# A minibinder for methylated-DNA--protein-cysteine methyltransferase, side chain by side chain

The target was methylated-DNA--protein-cysteine methyltransferase from Rhodospirillales.

Target sequence: MNAPLARLTLNSPVGPLTLTAQDGAICAVRFAQSGPDNSDNPVLQEAAKQIFSYFARELKQFDLPLNLRGSDHNLAVWQEMLTIPYGETLTYGDIAQRIGSNPRAVGTACGANPIPLIVPCHRVIGKDGTLVGFSGGDGKKTKARLLDHEAPTLPLLAGL

Starting minibinder: MSEREEIIAIITQQIKIVQFIQEKLEYVVYKILRELKKIKRYLKKKGDESAEDVKKLMKKIEKEYLETRIMLERMRVALLKKQHFYQRLQ

In silico complex, binder last:
Amino acid sequence: MNAPLARLTLNSPVGPLTLTAQDGAICAVRFAQSGPDNSDNPVLQEAAKQIFSYFARELKQFDLPLNLRGSDHNLAVWQEMLTIPYGETLTYGDIAQRIGSNPRAVGTACGANPIPLIVPCHRVIGKDGTLVGFSGGDGKKTKARLLDHEAPTLPLLAGL
Amino acid sequence: MSEREEIIAIITQQIKIVQFIQEKLEYVVYKILRELKKIKRYLKKKGDESAEDVKKLMKKIEKEYLETRIMLERMRVALLKKQHFYQRLQ
Repeated sequence: MNAPLARLTLNSPVGPLTLTAQDGAICAVRFAQSGPDNSDNPVLQEAAKQIFSYFARELKQFDLPLNLRGSDHNLAVWQEMLTIPYGETLTYGDIAQRIGSNPRAVGTACGANPIPLIVPCHRVIGKDGTLVGFSGGDGKKTKARLLDHEAPTLPLLAGL
Repeated sequence: MSEREEIIAIITQQIKIVQFIQEKLEYVVYKILRELKKIKRYLKKKGDESAEDVKKLMKKIEKEYLETRIMLERMRVALLKKQHFYQRLQ
């Protein structure tokens, strides 16, 4: 039997975030309010602290225990995502080349990411800069906001 | 309503005020830059080299807006963190 899930919802500039932990590790992030909070869980409290610091631009790299489960391919893609520095991006093709895969399969793995934000699928983009395959919130809108957070632009003023 | 609920309500209103200021600032800056772009185009059509001075002013305004936007977002995050703290008190 699996250990019981701990949950914590916090408000953020991209809306409510619900964190899930099991066995002392983060196993999910959702960009939604989800169920009642049921834990003083230390890893969730630390994750909340780091997420607030991330949005305050005080933290650029999460240091949290993660419980990622998936196919060997999905795990390889998610591990490559974890290497992408704050404010930088890779393309789906870049990751595909690194792990011996193809861009479509990488995109599917990006969309299957159970721990978005912390496992930074928002840092993976199309070769022409397109924002596809994001697994949370309002999809492309949330991805664009996280990218703007990490490398601010003036999107309303673009083309002036 | 309880003291805790009153504090949360005040913080919530403070968050709304910061969001309103963020939105109004963006709109005002957009309108100013839009008008400066029109002036720049006019000067350029007349061969007036002052068009370059307008371009530099627009760049300076864009920089100041970005810096202010970042500051306001940090304020909003600080308020969200405070709201979270009070929401979890027993």

All structures and binding effects here were predicted from computer-generated interfaces, and none was measured.

## Helix 2 and the target's F52

The binder bearing V29Y+K81V was predicted to stick far worse than the starting design, which served as the first reference. Binder V29, on helix 1, had grazed target L157, while K81, on helix 2, had rested against target F52. The variant had no reliable modelled pose, so its contacts could not show whether the bulky tyrosine, the short valine or both were responsible.

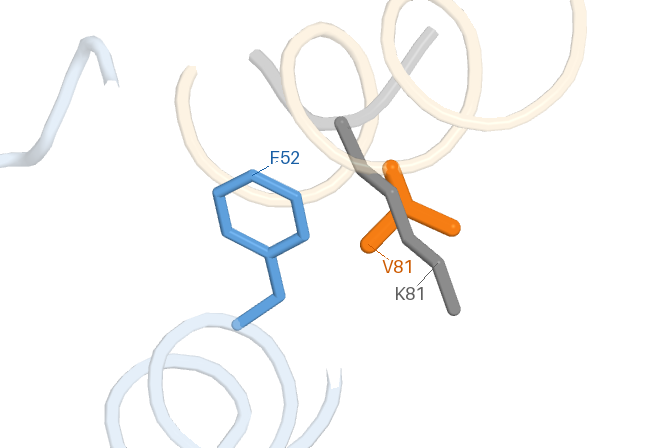
K81V beside target F52, with the old side chain in gray, the new one in orange and the target in blue. In every panel, a dashed line is a polar contact in that particular model; some don't hold up in repeat predictions, and the text doesn't count them.

With R74K+K81L, predicted binding came out stronger, and this design became the reference. Binder K74 still touched target A56, though without arginine's hydrogen bond to its backbone. L81 kept the contact with target F52, where a leucine plausibly suited the aromatic ring better than a charged lysine. Elsewhere, a few contacts dropped away and binder E73 gained a salt bridge to target R57. Either mutation could have supplied the benefit.

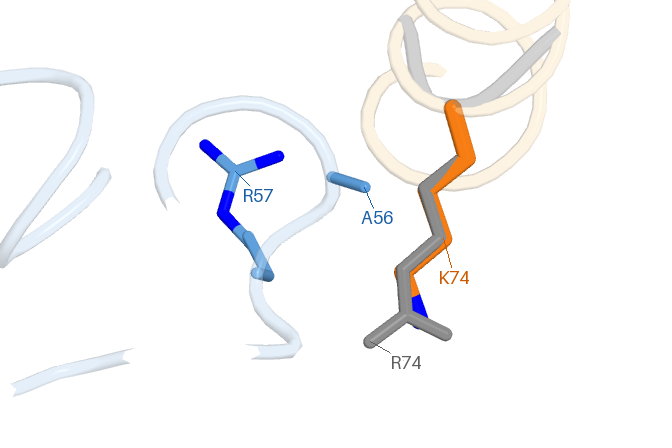
R74K beside target A56 and R57.

The L81V+R88M variant was computed to bind less tightly than the reference. Valine still reached target F52, but neighbouring binder V77 lost touch with that ring. At binder position 88, methionine stayed against target L8 and met S39, yet could not replace arginine's salt bridges to target D37 and D40. Losing that charge pairing was a likely cost, and the shorter side chain at 81 may have added to it.

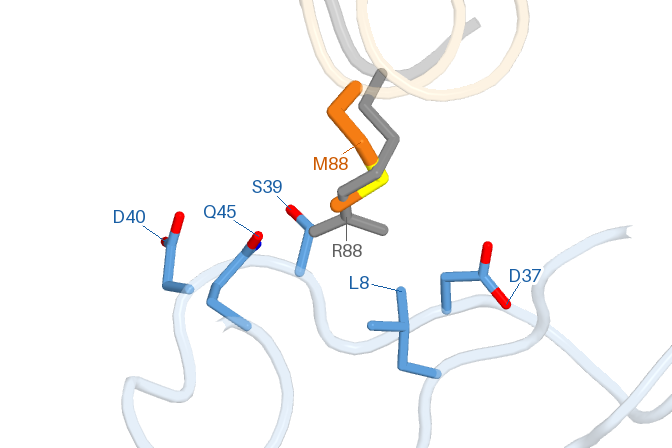
R88M among target L8, D37, S39 and D40.

Relative to the reference, R69L+L80I was expected to bind far worse. Binder R69 had formed a salt bridge with target D148 and a hydrogen bond to the backbone of T153, neither of which a leucine side chain can make. Binder L80 had lain along the target's N11, S12 and P13. No dependable pose emerged, leaving the lost polar bonds and isoleucine's different branching as possible causes.

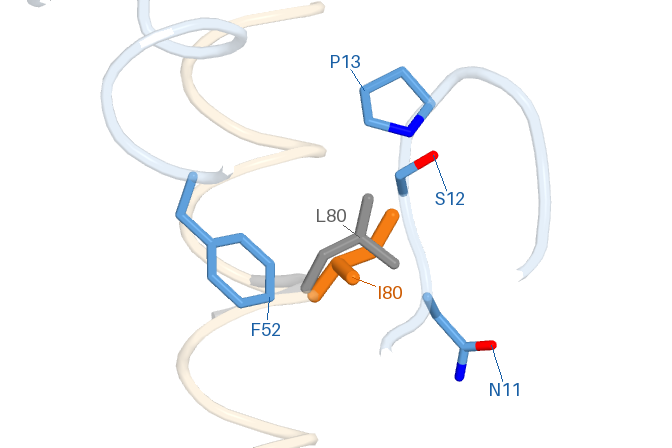
L80I near target N11, S12, P13 and F52, with the variant laid onto the earlier design's pose.

## The target's leucine-rich tail and P13 loop

Had the binder taken on E62M+L81M, the predicted result would have been little change in binding, so the reference stayed. Each methionine inherited its predecessor's partner: target L154 for binder position 62, and target F52 for 81. Binder L33 and H84 also picked up target L157 and L10, respectively. A flexible nonpolar chain seemed acceptable at both sites, without a clear advantage.

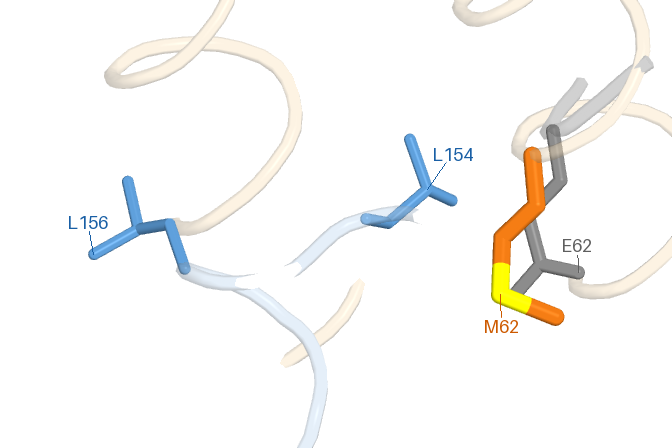
E62M beside target L154 and L156.

The binder carrying K37T+E62R was modelled as sticking about as well as the reference and was not carried forward. Shortening binder K37 to threonine left only a glancing contact with target L160, while R62 traded contact with target L154 for a hydrogen bond to the L160 backbone. Other binder residues gained contacts with target L156 and L157. Gains and losses along this C-terminal tail may have cancelled out.

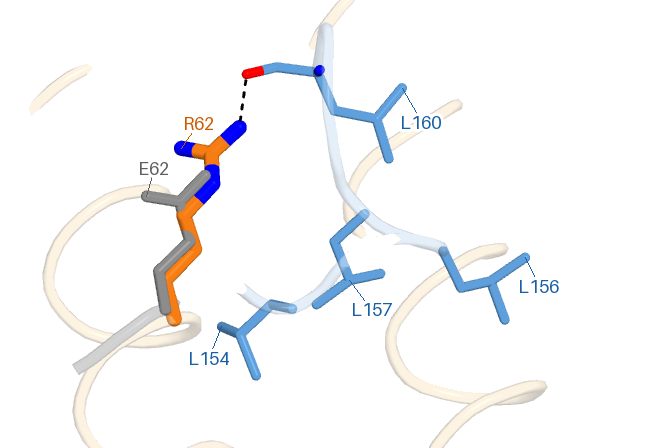
E62R with target L154, L156, L157 and L160.

With K40M+L80F, computed binding came out about equal to the reference, which again stayed. Binder K40 had lacked a consistent partner, whereas methionine reached target L160. The phenylalanine at 80 preserved leucine's contacts with target N11, S12 and P13 and extended to F52. There was apparently room for a ring here, although touching more of the target brought no evident benefit.

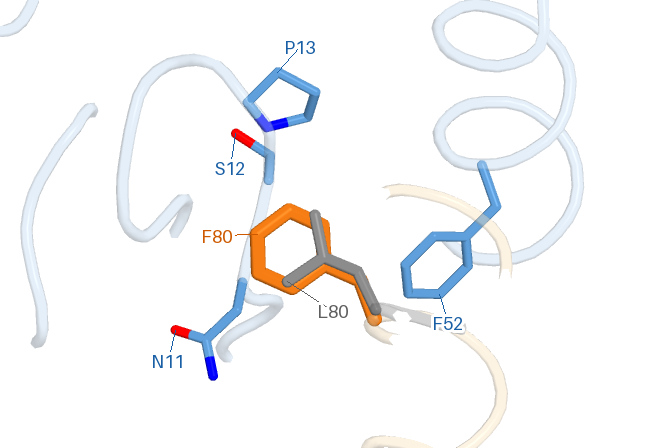
L80F against target N11, S12, P13 and F52.

The K37L+R76E variant was predicted to bind more tightly and became the new reference. Binder L37 retained lysine's contact with target L160 and added L156, placing a nonpolar side chain among nonpolar neighbours. E76 settled against target P13, which arginine had only brushed. In the starting design, R76 had also sat near target R145, so reversing its charge may have eased repulsion. The two mutations' contributions could not be separated.

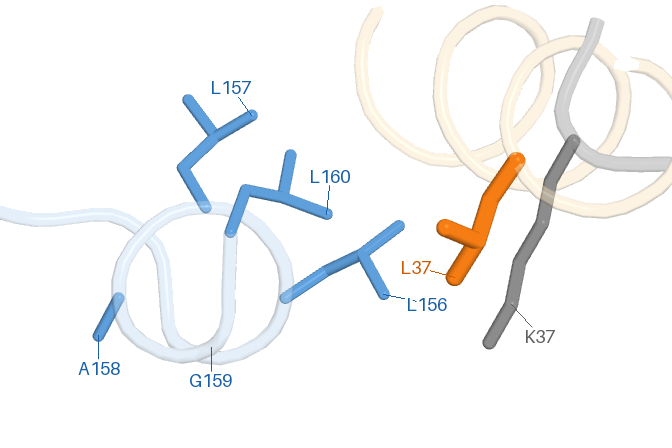
K37L beside the target's tail from L156 to L160.

## The target patch around F55 and A56

Compared with this reference, R69N+V77I was expected to bind far worse, and it could not be placed on the target with confidence. Binder V77 had nestled among target P13, F52, F55 and A56, where isoleucine may have been too large. Asparagine also removed the charge that had paired binder R69 with target D148. Both replacements of R69 thus accompanied large predicted losses, though neither was tested alone.

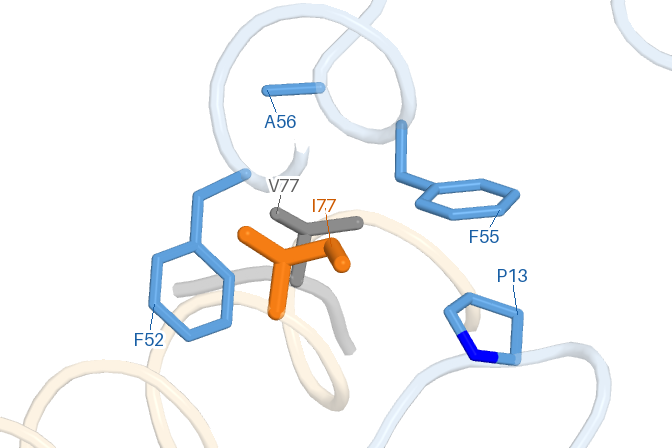
V77I among target P13, F52, F55 and A56.

Giving the binder E26R+V77M led to a predicted loss of binding. Binder position 26 had no lasting target contact before or after, and M77 touched the same residues as valine. Farther away, however, binder I70 lost target R57, and R88 lost both target L8 and its salt bridge to D37. The longer methionine may have nudged helix 2 out of position, although the charge reversal at 26 could also have mattered.

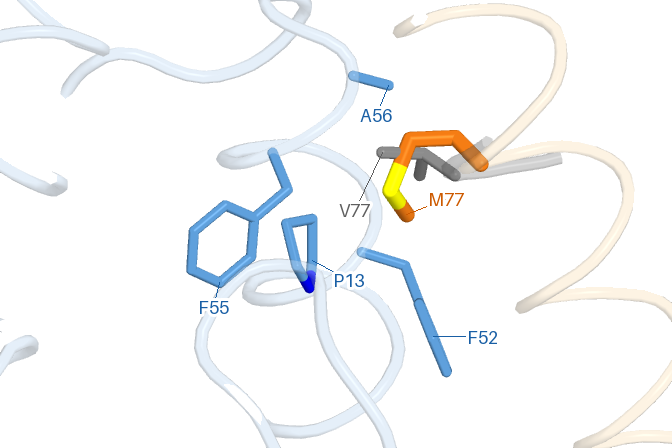
V77M against target P13, F52, F55 and A56.

The binder bearing K40L+V77A was predicted to hold on about as well as the reference, which it did not replace. Like lysine, L40 only skimmed target L160. A77 kept target F55 and A56 but no longer reached P13 or F52, while other binder residues gained contacts with target P152, L154 and L156. Position 77 appeared to tolerate shrinking, perhaps helped by that compensation.

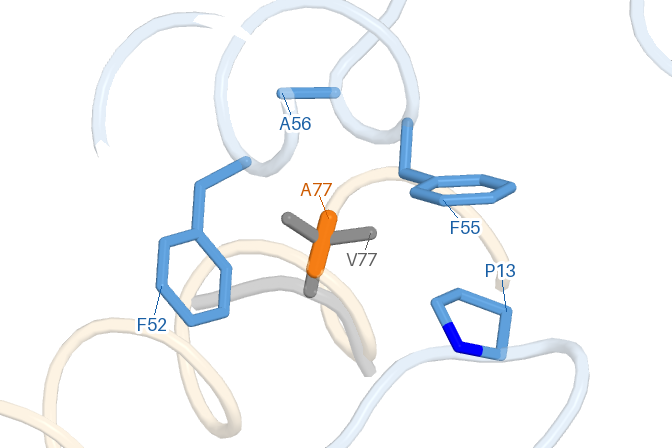
V77A with target P13, F52, F55 and A56.

## Helix 1 at the tail, helix 2 at the loops

With E26D+Y30E, modelled binding came out far weaker than for the reference. Binder position 26 remained without a steady partner. Y30 had leaned on target L156, but glutamate made no lasting contact. On helix 2, V77 also lost target P13, and Q83 lost its hydrogen bond to target N11. Replacing an aromatic ring with a charge beside the leucine-rich tail was the likelier cause.

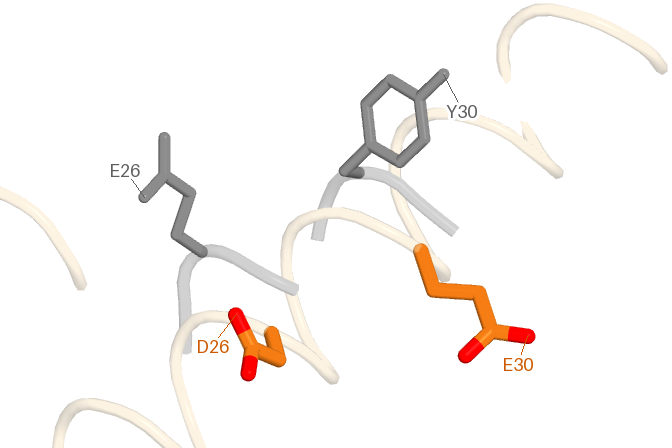
Y30E+E26D with the old binder laid onto the new pose and no target residue close enough to draw.

The L37D+E76P variant was computed to bind far less tightly than the reference and gave no trustworthy pose. Chemistry suggested two problems. Aspartate put a negative charge where binder L37 had met target L156 and L160. Proline, which lacks the backbone hydrogen needed for regular helical bonding, may have distorted helix 2 where E76 had touched target P13.

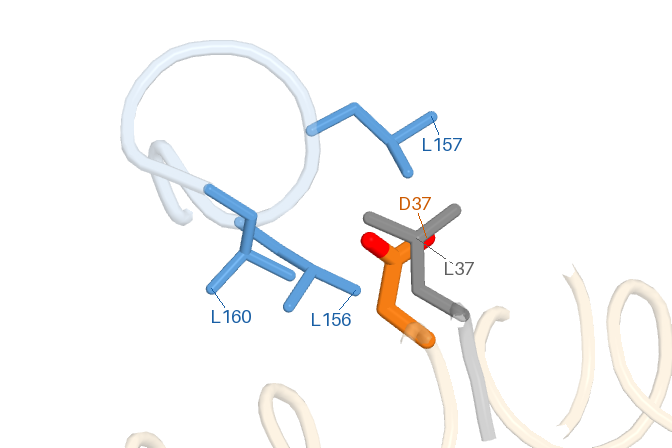
L37D near target L156, L157 and L160.

Relative to the reference, L37P+V77Y was expected to bind far worse. Proline replaced the binder leucine facing target L156 and L160 and risked kinking helix 1. Tyrosine brought a large ring to the site where valine had fitted among target P13, F52, F55 and A56. With no convincing pose to inspect, both distortion and crowding remained inferences.

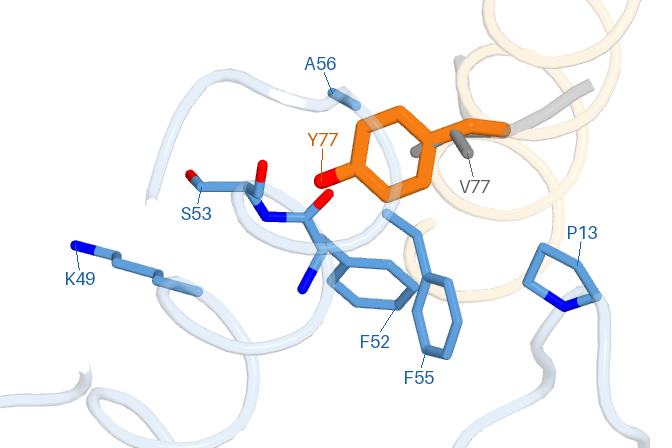
V77Y with surrounding target residues, including P13, F52, F55 and A56.

Had the binder adopted Y30T+R88A, the predicted result would have been a large loss of binding. Binder T30 touched target P155 in place of tyrosine's partner, L156. A88 gave up arginine's contact with target L8, its salt bridge to D37 and its hydrogen bonding to S39. Binder V77 also slipped off target P13. The pair probably weakened two separate parts of the interface at once.

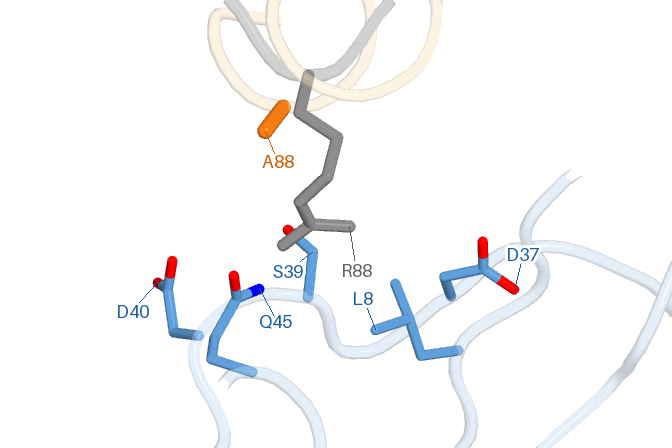
R88A near target L8, D37, S39 and D40.

## The centre and edges of the interface

The binder carrying E76V+V77M was modelled as sticking far worse than the reference. V76 lost glutamate's contact with target P13, while M77 kept target P13, F52, F55 and A56. The drop was larger than when V77M came with E26R, hinting that glutamate at 76 was useful, but the small change in contacts did not explain its size.

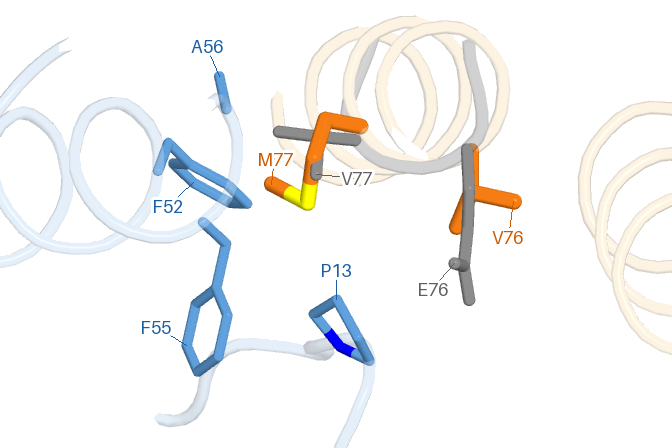
V77M+E76V beside target P13, F52, F55 and A56.

With K56R+I70M, predicted binding came out roughly level, and the reference stayed. Binder position 56 kept its positive charge and had no regular target partner in either form. M70 lay against target R57 as isoleucine had, presumably using the hydrocarbon part of the arginine. These conservative swaps seemed tolerated, even though binder V77 lost contact with target P13.

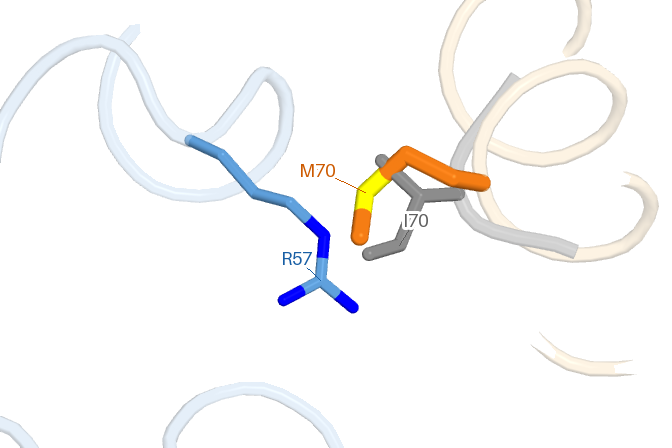
I70M beside target R57.

The K40Y+Q87F variant was predicted to bind more tightly than the reference and replaced it. Binder Y40 rested against target L160, which lysine had scarcely reached, while position 87 only grazed target N11 before and after. Binder Y30 gained target L154, R34 gained L156, and K59 formed a hydrogen bond to the L160 backbone, although binder R88 lost target L8. A better grip on the tail was a plausible explanation, but a contribution from F87 could not be excluded.

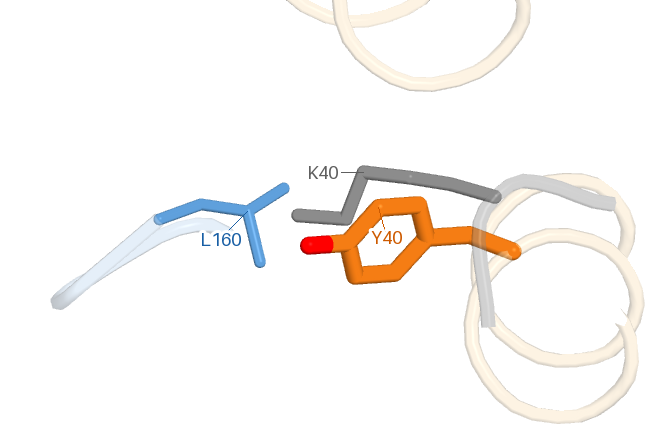
K40Y beside target L160.

## What this target wants from a binder

The best design overall carried K37L+K40Y+R74K+R76E+K81L+Q87F and was predicted to bind far better than the start, with a confidently modelled interface.

Final sequence: MSEREEIIAIITQQIKIVQFIQEKLEYVVYKILRELLKIYRYLKKKGDESAEDVKKLMKKIEKEYLETRIMLEKMEVALLLKQHFYFRLQ

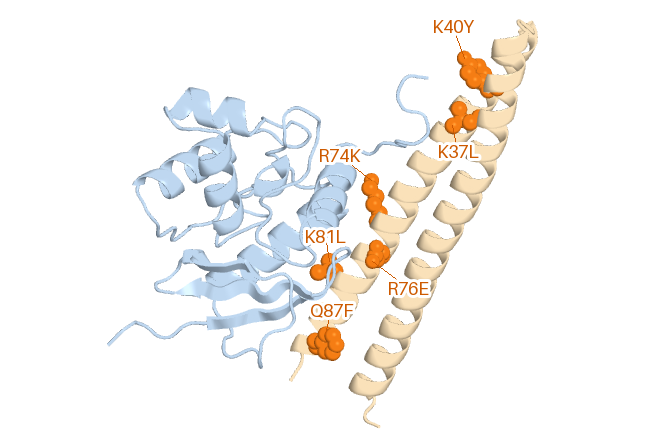
The whole final complex, with the target in pale blue, the binder in pale orange and side chains that differ from the start as orange spheres.

On binder helix 1, the predictions favored aromatic and nonpolar side chains facing the target's tail leucines: Y30 on L154 and L156, L33 on L154 and L157, L37 on L156, and Y40 on L160. On helix 2, they favored a small residue at 77, valine or alanine, against target F55 and A56. Beside it, leucine or phenylalanine at 80 suited target N11 to P13, and leucine or methionine at 81 suited target F52.

Around that nonpolar centre, the favored design paired its charges, with binder R69 meeting target D148, binder E73 meeting target R57, and binder R88 meeting target D37. It also kept E76 against target P13 and a hydrogen bond from Q83 to target N11. Binder positions 62 and 70 appeared more forgiving.

Because mutations came in pairs, single-position preferences remained inferences. Within that limit, the predictions argued against removing the binder's arginines at 69 and 88 or its ring at 30, enlarging 77, placing valine at 76 or 81, putting acidic residues at 30 or 37, and introducing proline into either helix.